Fitting a nanobody to a bacterial VRR-NUC domain

A tryptophan on a target helix, ringed by binder side chains, was the most distinctive residue of this site. The target was a bacterial VRR-NUC domain-containing protein, and the binder was a nanobody. Nothing was measured: all structures and outcomes came from computational prediction.

Target sequence: MKESEIQAQIRDYLRWTGWFVVKIHQSLGSYRGIADLYALRDGQHVWIEVKRPDGRQSEYQKRFQRDIEKHGGTYILARSVADVEHLAGEKQLQLDRR

Starting nanobody: EVQLQASGGGFVQPGGSLRLSCAASGATASDYGNGWFRQAPGKEREFVSAISPASKNYHYYADSVKGRFTISRDNSKNTVYLQMNSLRAEDTATYYCAWRESDDDGNYRFYWGQGTQVTVSS

Predicted complex (target, then binder):
Amino acid sequence: MKESEIQAQIRDYLRWTGWFVVKIHQSLGSYRGIADLYALRDGQHVWIEVKRPDGRQSEYQKRFQRDIEKHGGTYILARSVADVEHLAGEKQLQLDRR
Amino acid sequence: EVQLQASGGGFVQPGGSLRLSCAASGATASDYGNGWFRQAPGKEREFVSAISPASKNYHYYADSVKGRFTISRDNSKNTVYLQMNSLRAEDTATYYCAWRESDDDGNYRFYWGQGTQVTVSS
Repeated sequence: MKESEIQAQIRDYLRWTGWFVVKIHQSLGSYRGIADLYALRDGQHVWIEVKRPDGRQSEYQKRFQRDIEKHGGTYILARSVADVEHLAGEKQLQLDRR
Repeated sequence: EVQLQASGGGFVQPGGSLRLSCAASGATASDYGNGWFRQAPGKEREFVSAISPASKNYHYYADSVKGRFTISRDNSKNTVYLQMNSLRAEDTATYYCAWRESDDDGNYRFYWGQGTQVTVSS
């Protein structure tokens, strides 16, 4: 399965379970090694790096992870939806009527 | 305008099965993400299952229902189903179907159907 397909499933799952999910597009001027996704729910925030099962973090990505964790942030290296399924727990879903 | 009709609820003994249906009008089900949520008395509404648009056809389940519930879509009937097997008392809830508008900009709108009651008791 392509990395982009894994990322799409992770975005879908998180959105269904109440997370506000932002896809990070790295460009000139971005923090080197920045994670693929940022997710926010009820004041909780998570950085998510998506890899194929055989994929490895770059040295810049490892540095970003260390910087996030050093400052008390949460970082997940995800290789499938299973790696983020625990983020659905205890979420209260209050969906607005349209 | 999108309208959703959830049906198929009822009373069943533990270990039994039910199939919920979510029929849509005003939209083509295969173009949307379709999901099921449930709410027990005195509890918050929680995610149960979802299916992505037909072009991708990914299926998602809450941990509490994996292996027991199966979500599916029948495009000819413009309907999404939730097959619930091995039902337990804790599955008792009002079940709601929802559709999410597919939007490339990340702007998603939810459309909600009326709930259908599922009661699992011996």

Numbering runs sequentially along each chain, not by an antibody scheme. Initially, target Trp16 lay against the binder's framework residues Phe37, Phe47 and Tyr60, Ala50 of the CDR2 loop, and Arg100 and Phe110 of CDR3. Every mutation was made in the incumbent, the best binder so far.

1. The first mutant combined p.Arg100Trp, p.Tyr108Asp and p.Phe110Asp in CDR3. Arg100 had touched target Trp16 near the like-charged Arg15, Phe110 had touched target Trp16 and Leu95, and Tyr108 had no steady partner. With these mutations in place, predicted affinity was far lower. Trp100 still met Trp16 and Asp108 formed a salt bridge with Arg15, but Asp110 lost Trp16 and the binder shifted. Lost aromatic packing may have outweighed the new charge pair.

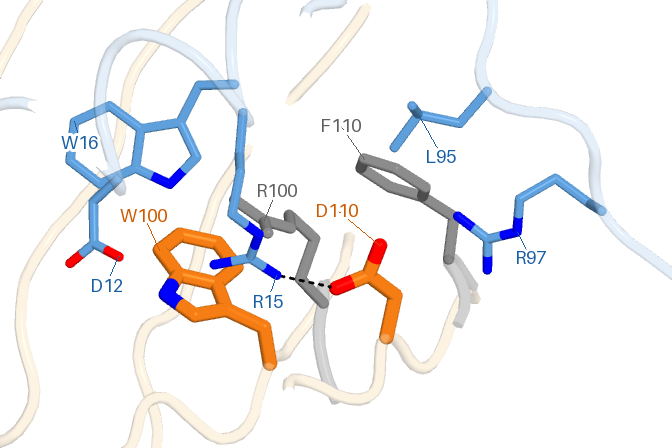
Binder p.Arg100Trp and p.Phe110Asp near target Arg15, Trp16 and Leu95, with old side chains gray, new ones orange and target residues blue. Each close-up shows one of several predicted models, with close polar atoms joined by dashes; the text counts only contacts that most of the models share.

2. Alone, p.Tyr108Phe removed the hydroxyl from that unengaged CDR3 tyrosine. The computed binding verdict was neutral, and the incumbent stayed. Phe108 leaned on target Arg15, apparently to little benefit.

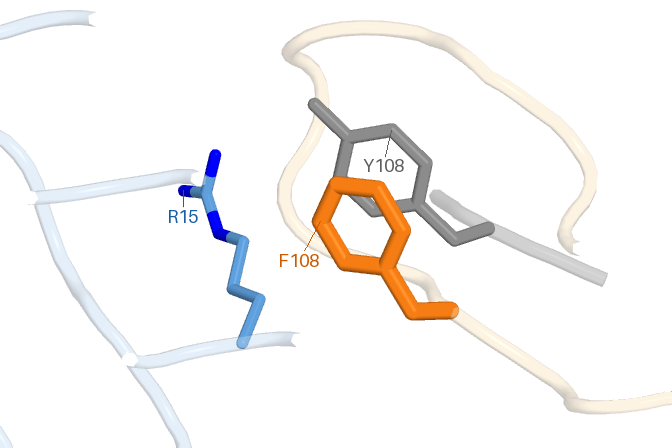
Binder p.Tyr108Phe beside target Arg15.

3. Next came p.Asn34Gln (CDR1), p.Tyr58His (CDR2) and p.Ala98Leu (CDR3). Tyr58 had rested on target Gln9, while the other two grazed target Trp16. Against the incumbent, the mutant was predicted to bind more weakly. His58 hydrogen-bonded to Gln9, and Gln34 and Leu98 remained marginal. The bond perhaps failed to compensate for a smaller ring.

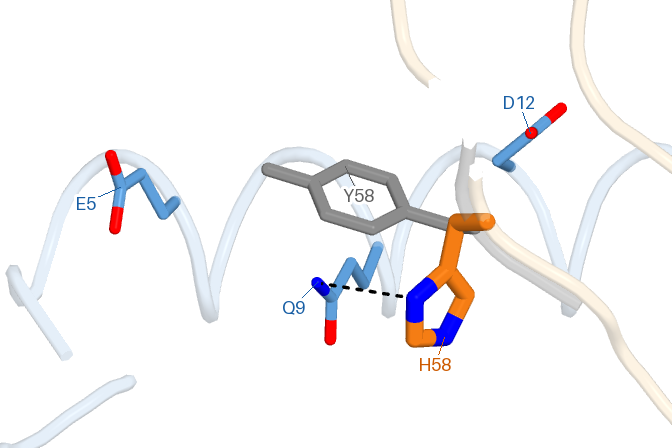
Binder p.Tyr58His with target Glu5, Gln9 and Asp12.

4. This mutant joined p.Asn34Gln to p.Ser52Gln (CDR2) and p.Arg109Leu (CDR3). Asn34 and Ser52 had brushed target Trp16 and Asp12, respectively, and Arg109 had lain against the like-charged target Arg98. Predicted affinity registered as about flat, and nothing was kept. Gln52 hydrogen-bonded to Asp12 and Trp16, and Leu109 met target Asp96 and Arg98. The new bonds may only have repaid the cost of displacing water.

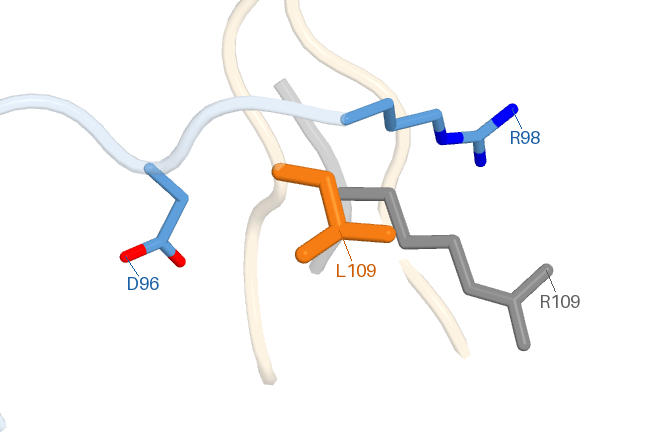
Binder p.Arg109Leu with target Asp96 and Arg98.

5. In p.Tyr58Leu, an aliphatic chain replaced the ring resting on target Gln9. Once it was in the sequence, modelled affinity was lower. Leu58 still reached Gln9, but binder Tyr60 no longer did, suggesting that the ring had helped seat its neighbor.

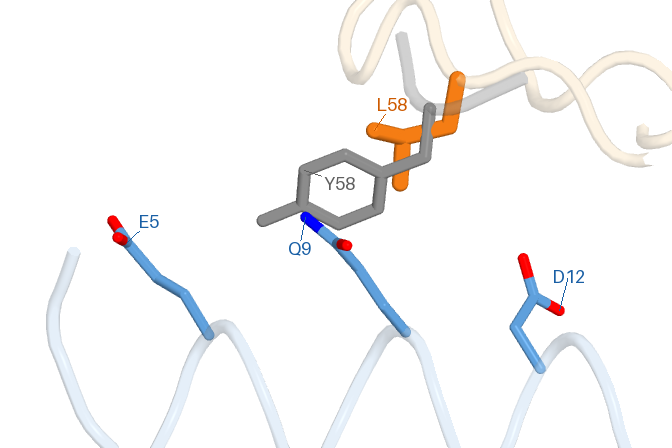
Binder p.Tyr58Leu with target Glu5, Gln9 and Asp12.

6. Here p.Asn57Glu (CDR2) accompanied p.Arg100Met and p.Gly106Val (CDR3). Only Arg100 had held a steady contact, on target Trp16 beside Arg15. The predicted verdict was favorable, and this mutant became the incumbent. Met100 nestled against target Asp12, Arg15 and Trp16, while Glu57 and Val106 stayed unengaged. Binder Asp105 gained a salt bridge to target Lys23, and binder Tyr60 moved its hydrogen bond from Asp12 to the target Gln9 backbone. A neutral, flexible chain plausibly relieved repulsion from Arg15, although methionine was not tested alone.

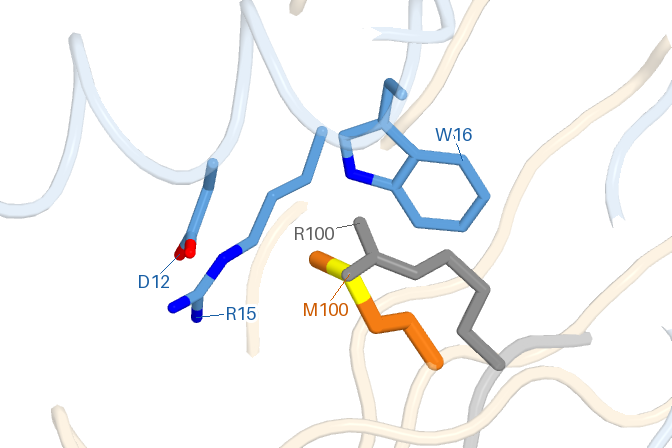
Binder p.Arg100Met with target Asp12, Arg15 and Trp16.

7. The mutations p.Ala50Leu and p.Phe110Trp enlarged two neighbors of target Trp16, while p.Tyr58Met replaced a ring now touching target Gln9 and Val81. Compared with the incumbent, the mutant was expected to bind far more weakly. Leu50 and Trp110 kept Trp16, but Met58 scarcely reached Gln9, and binder Tyr60 lost both Gln9 and Trp16. Crowding, the missing ring, or both could have been responsible.

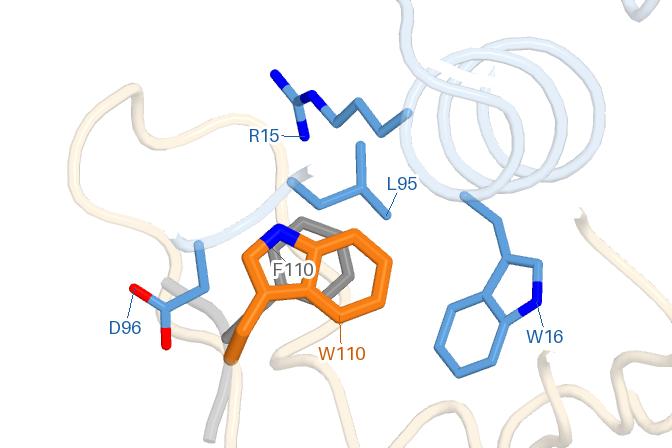
Binder p.Phe110Trp with target Arg15, Trp16, Leu95 and Asp96.

8. CDR3 received p.Trp99Val, p.Met100Arg and p.Asp104Trp. Met100 had contacted target Asp12, Arg15 and Trp16; Trp99 had skimmed Trp16, and Asp104 had skimmed target Arg11 and Arg15. Computed affinity went down. Trp104 lay against both arginines, Val99 had no stable partner, and Arg100 again put positive charge beside Arg15, consistent with renewed repulsion.

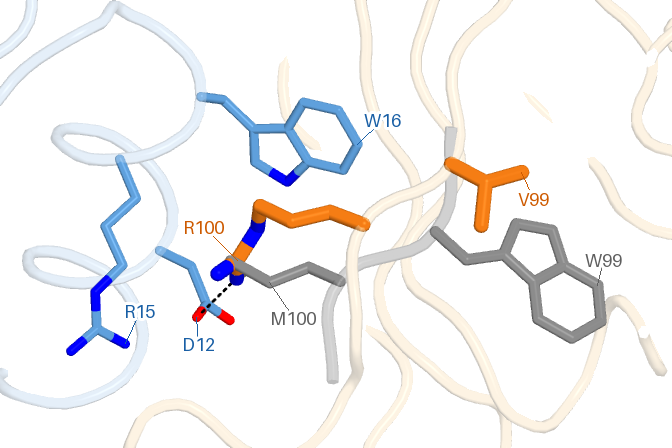
Binder p.Met100Arg and p.Trp99Val with target Asp12, Arg15 and Trp16.

9. The conservative p.Arg109Lys altered a CDR3 residue that by now had no lasting target contact. With lysine in place, predicted affinity was essentially unchanged, and arginine stayed. Lys109 was equally unengaged, which probably explained the tie.

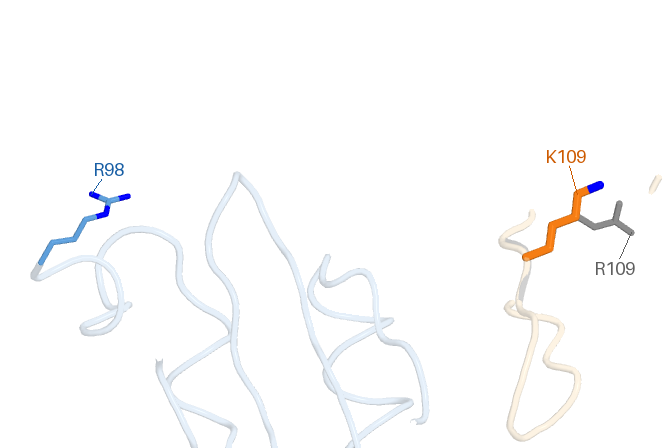
Binder p.Arg109Lys with target Arg98.

10. Another mutant carried p.Asn34Trp, p.Asp105Lys and p.Tyr108Phe. Asn34 had grazed target Trp16, and Asp105 had paired with target Arg11 and Lys23. Tyr108 had touched target Arg15 and hydrogen-bonded to the target Trp19 backbone. The modelled verdict was unfavorable. Trp34 stayed marginal, Lys105 disengaged, and Phe108 kept only Arg15. Charge reversal near a basic patch and loss of the hydroxyl were both plausible costs.

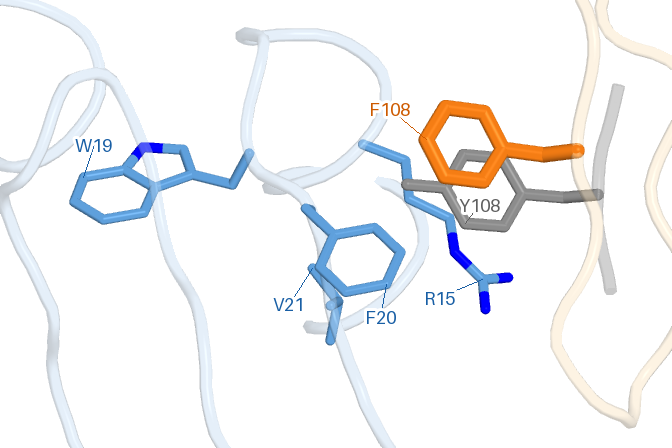
Binder p.Tyr108Phe with target Arg15, Trp19, Phe20 and Val21.

11. In CDR2, p.Lys56Asn replaced a lysine salt-bridged to target Glu5. Set against the incumbent, this mutant was predicted to bind more tightly, and it took over. Asn56 hydrogen-bonded to the Glu5 backbone and to target Gln9. In CDR3, Ser102 gained hydrogen bonds to target Arg11 and Asp12, and Asp103 a backbone bond to target Arg15, although Asp105 released target Lys23. The short amide seemingly let both loops settle better.

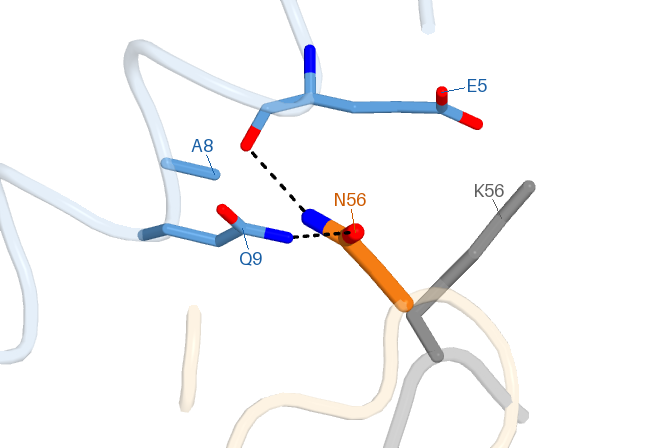
Binder p.Lys56Asn with target Glu5, Ala8 and Gln9.

12. Then came p.Tyr58His, p.Trp99Ile and p.Val106Leu. Tyr58 had contacted target Gln9 and Val81, Trp99 had brushed target Trp16, and Val106 had come to rest on target Val22. The predicted affinity signal pointed down. His58 lost Val81 and Leu106 lost Val22, while Ile99 remained peripheral. Either lost hydrophobic contact might have mattered.

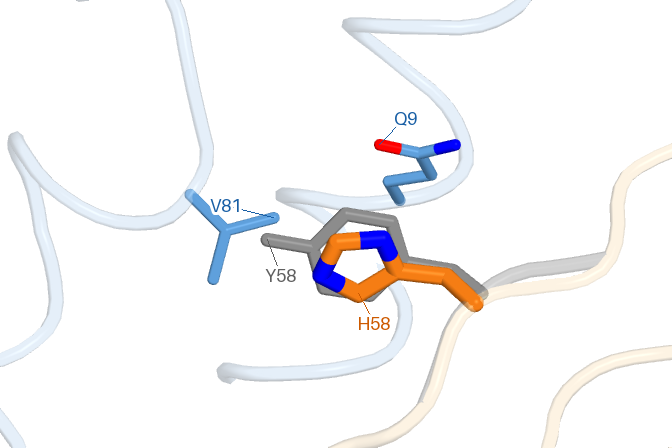
Binder p.Tyr58His with target Gln9 and Val81.

13. On its own, p.Val106Leu lengthened the side chain touching target Val22. Once it was introduced, computed affinity was lower. Leu106 found no steady partner, and binder Ser102 lost its hydrogen bonds, although binder Asp105 regained its salt bridges. Compact valine apparently suited the loop's position better.

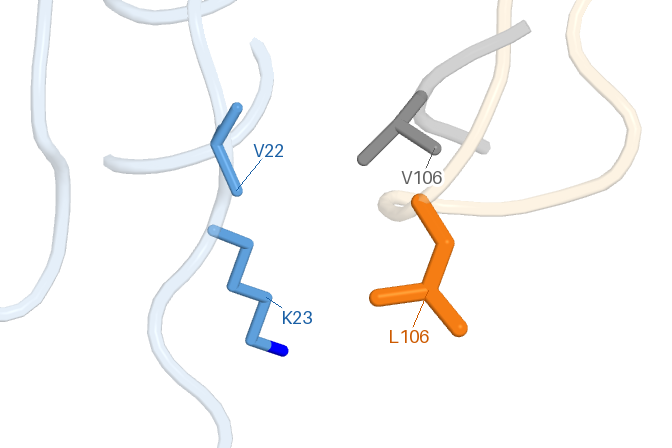
Binder p.Val106Leu with target Val22 and Lys23.

14. The next mutant combined p.Asn56Ser, p.Val106Gly and p.Arg109Tyr. Asn56 had bonded to target Glu5 and Gln9, Val106 had met target Val22, and Arg109 had been free. The predicted verdict went against it. Ser56 and Tyr109 made no stable contacts, and Gly106 traded Val22 for a backbone bond to target Arg15. Serine was probably too short to replace the amide.

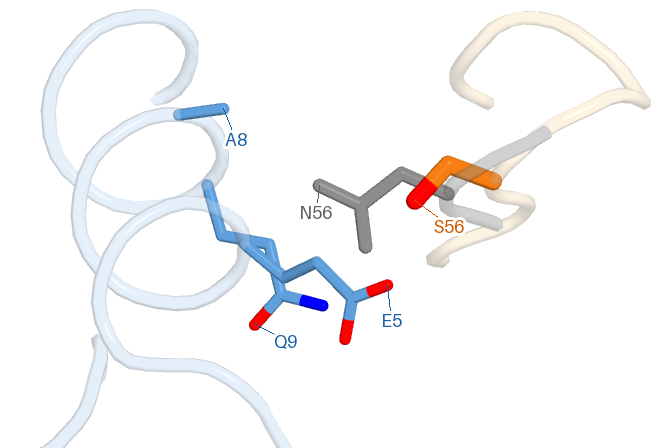
Binder p.Asn56Ser with target Glu5, Ala8 and Gln9.

15. Here p.Gly33Asp (CDR1) joined p.Val106Asp and p.Arg109Tyr. Gly33 had skimmed target Trp16, Val106 had touched target Val22, and Arg109 had lacked a partner. Relative to the incumbent, modelled binding was weaker. Asp106 formed salt bridges with target Arg11 and Arg15, Asp33 met Trp16 but approached target Asp12, and Tyr109 stayed free. Repulsion from Asp12 or lost valine packing may have outweighed the bridges.

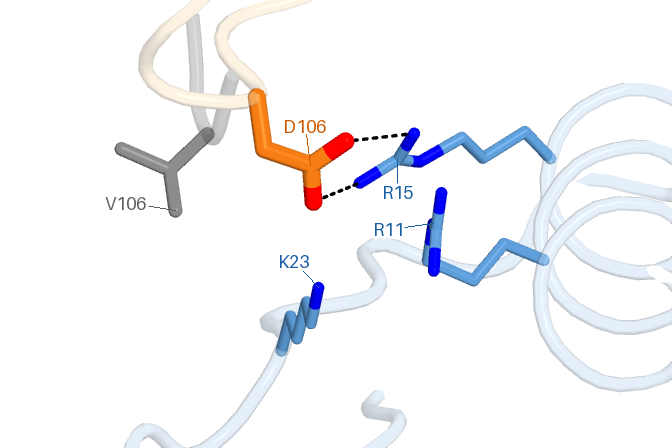
Binder p.Val106Asp with target Arg11, Arg15 and Lys23, the old binder overlaid on the new pose.

16. In CDR3, p.Asp104Val removed a carboxylate that had paired with target Arg11 and lain against target Lys23. Predicted affinity registered a drop. Val104 only grazed Arg11, and binder Ser102 and Asp103 lost hydrogen bonds, suggesting that the salt bridge had steadied the loop.

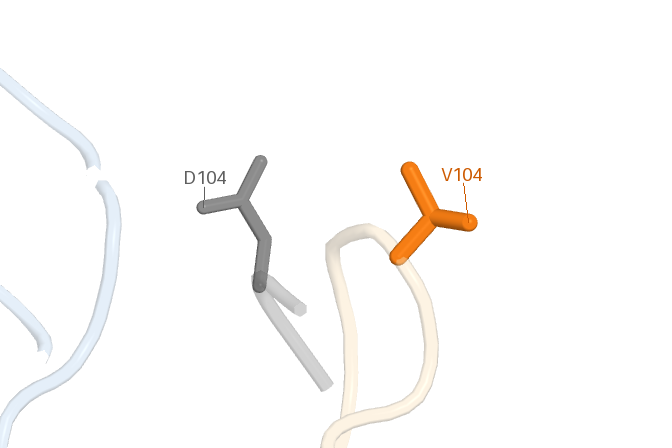
Binder p.Asp104Val, the old binder overlaid on the new pose, with no target residue near enough to draw.

17. This mutant carried p.Glu57Ala, p.Asp103Tyr and p.Val106Ala. Glu57 had brushed target Gln9, Asp103 had made backbone bonds to target Arg11 and Arg15, and Val106 had touched target Val22. With all three in place, expected affinity was lower. None of the replacements held a firm contact, and binder Asn56 lost its hydrogen bonds. Both loops seemed disturbed, though no single mutation could be blamed.

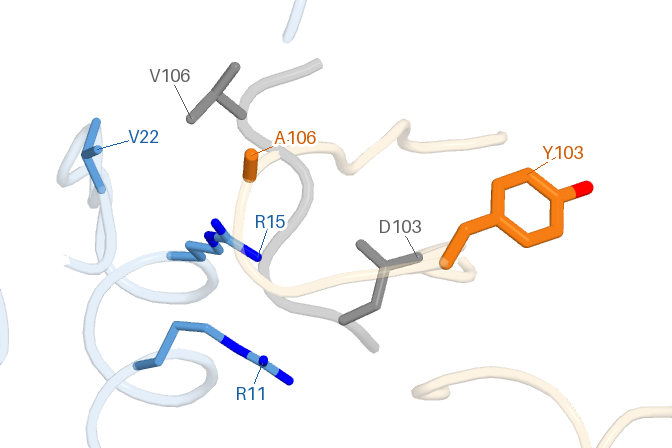
Binder p.Val106Ala and p.Asp103Tyr with target Arg11, Arg15 and Val22.

18. With p.Tyr58Ile, a branched chain replaced the ring on target Gln9 and Val81. The computed verdict was strongly unfavorable. Ile58 kept only Gln9, and binder Asn56 lost its bonds to target Glu5 and Gln9. Again, tyrosine appeared to support its neighbors.

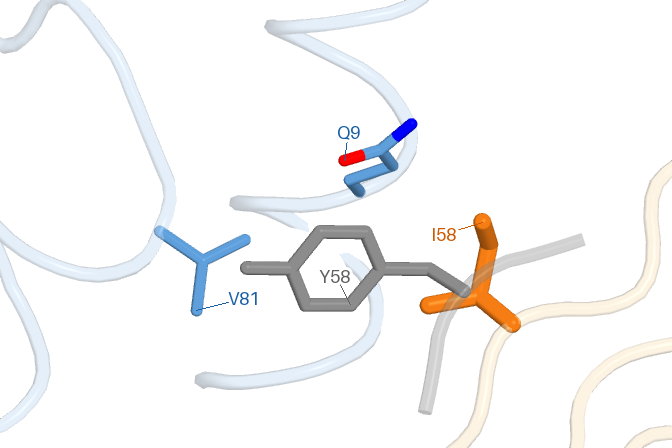
Binder p.Tyr58Ile with target Gln9 and Val81.

The best design was mutant 11, carrying p.Lys56Asn, p.Asn57Glu, p.Arg100Met and p.Gly106Val. It was predicted to bind far better than the start, through a confidently modelled interface.

Final nanobody: EVQLQASGGGFVQPGGSLRLSCAASGATASDYGNGWFRQAPGKEREFVSAISPASNEYHYYADSVKGRFTISRDNSKNTVYLQMNSLRAEDTATYYCAWMESDDDVNYRFYWGQGTQVTVSS

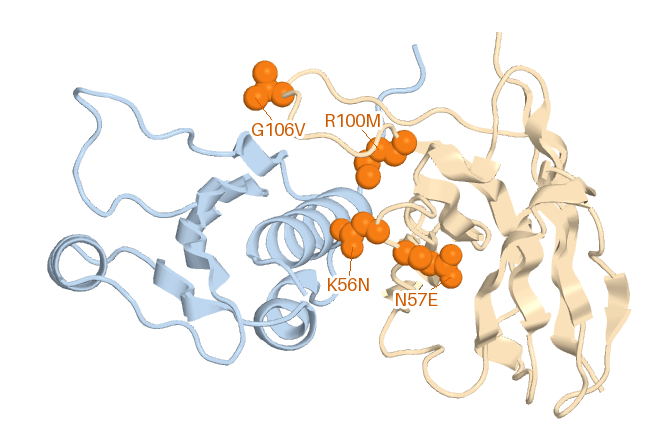
The final complex, with the target pale blue, the binder pale orange and side chains differing from the start as orange spheres.

Overall, the predictions favored a hydrophobic surround for target Trp16, built from binder Phe37, Phe47, Ala50, Tyr60, Met100 and Phe110, although the framework positions were never varied. Near target Glu5, Gln9 and Val81, they favored a short amide at binder position 56 and tyrosine at 58. In CDR3, they preferred acidic Asp104 facing target Arg11 and compact Val106 on target Val22. Single mutations supported each of these four choices. Binder Ser102, Asp103, Asp105 and Tyr108 added hydrogen bonds.

The predictions argued against aliphatic replacements at binder positions 58 and 104, and against leucine at 106. Less certainly, since those mutations came in groups, they disfavored positive charge at 100 or 105, acid at 33 or 110, and extra bulk at 50 and 110.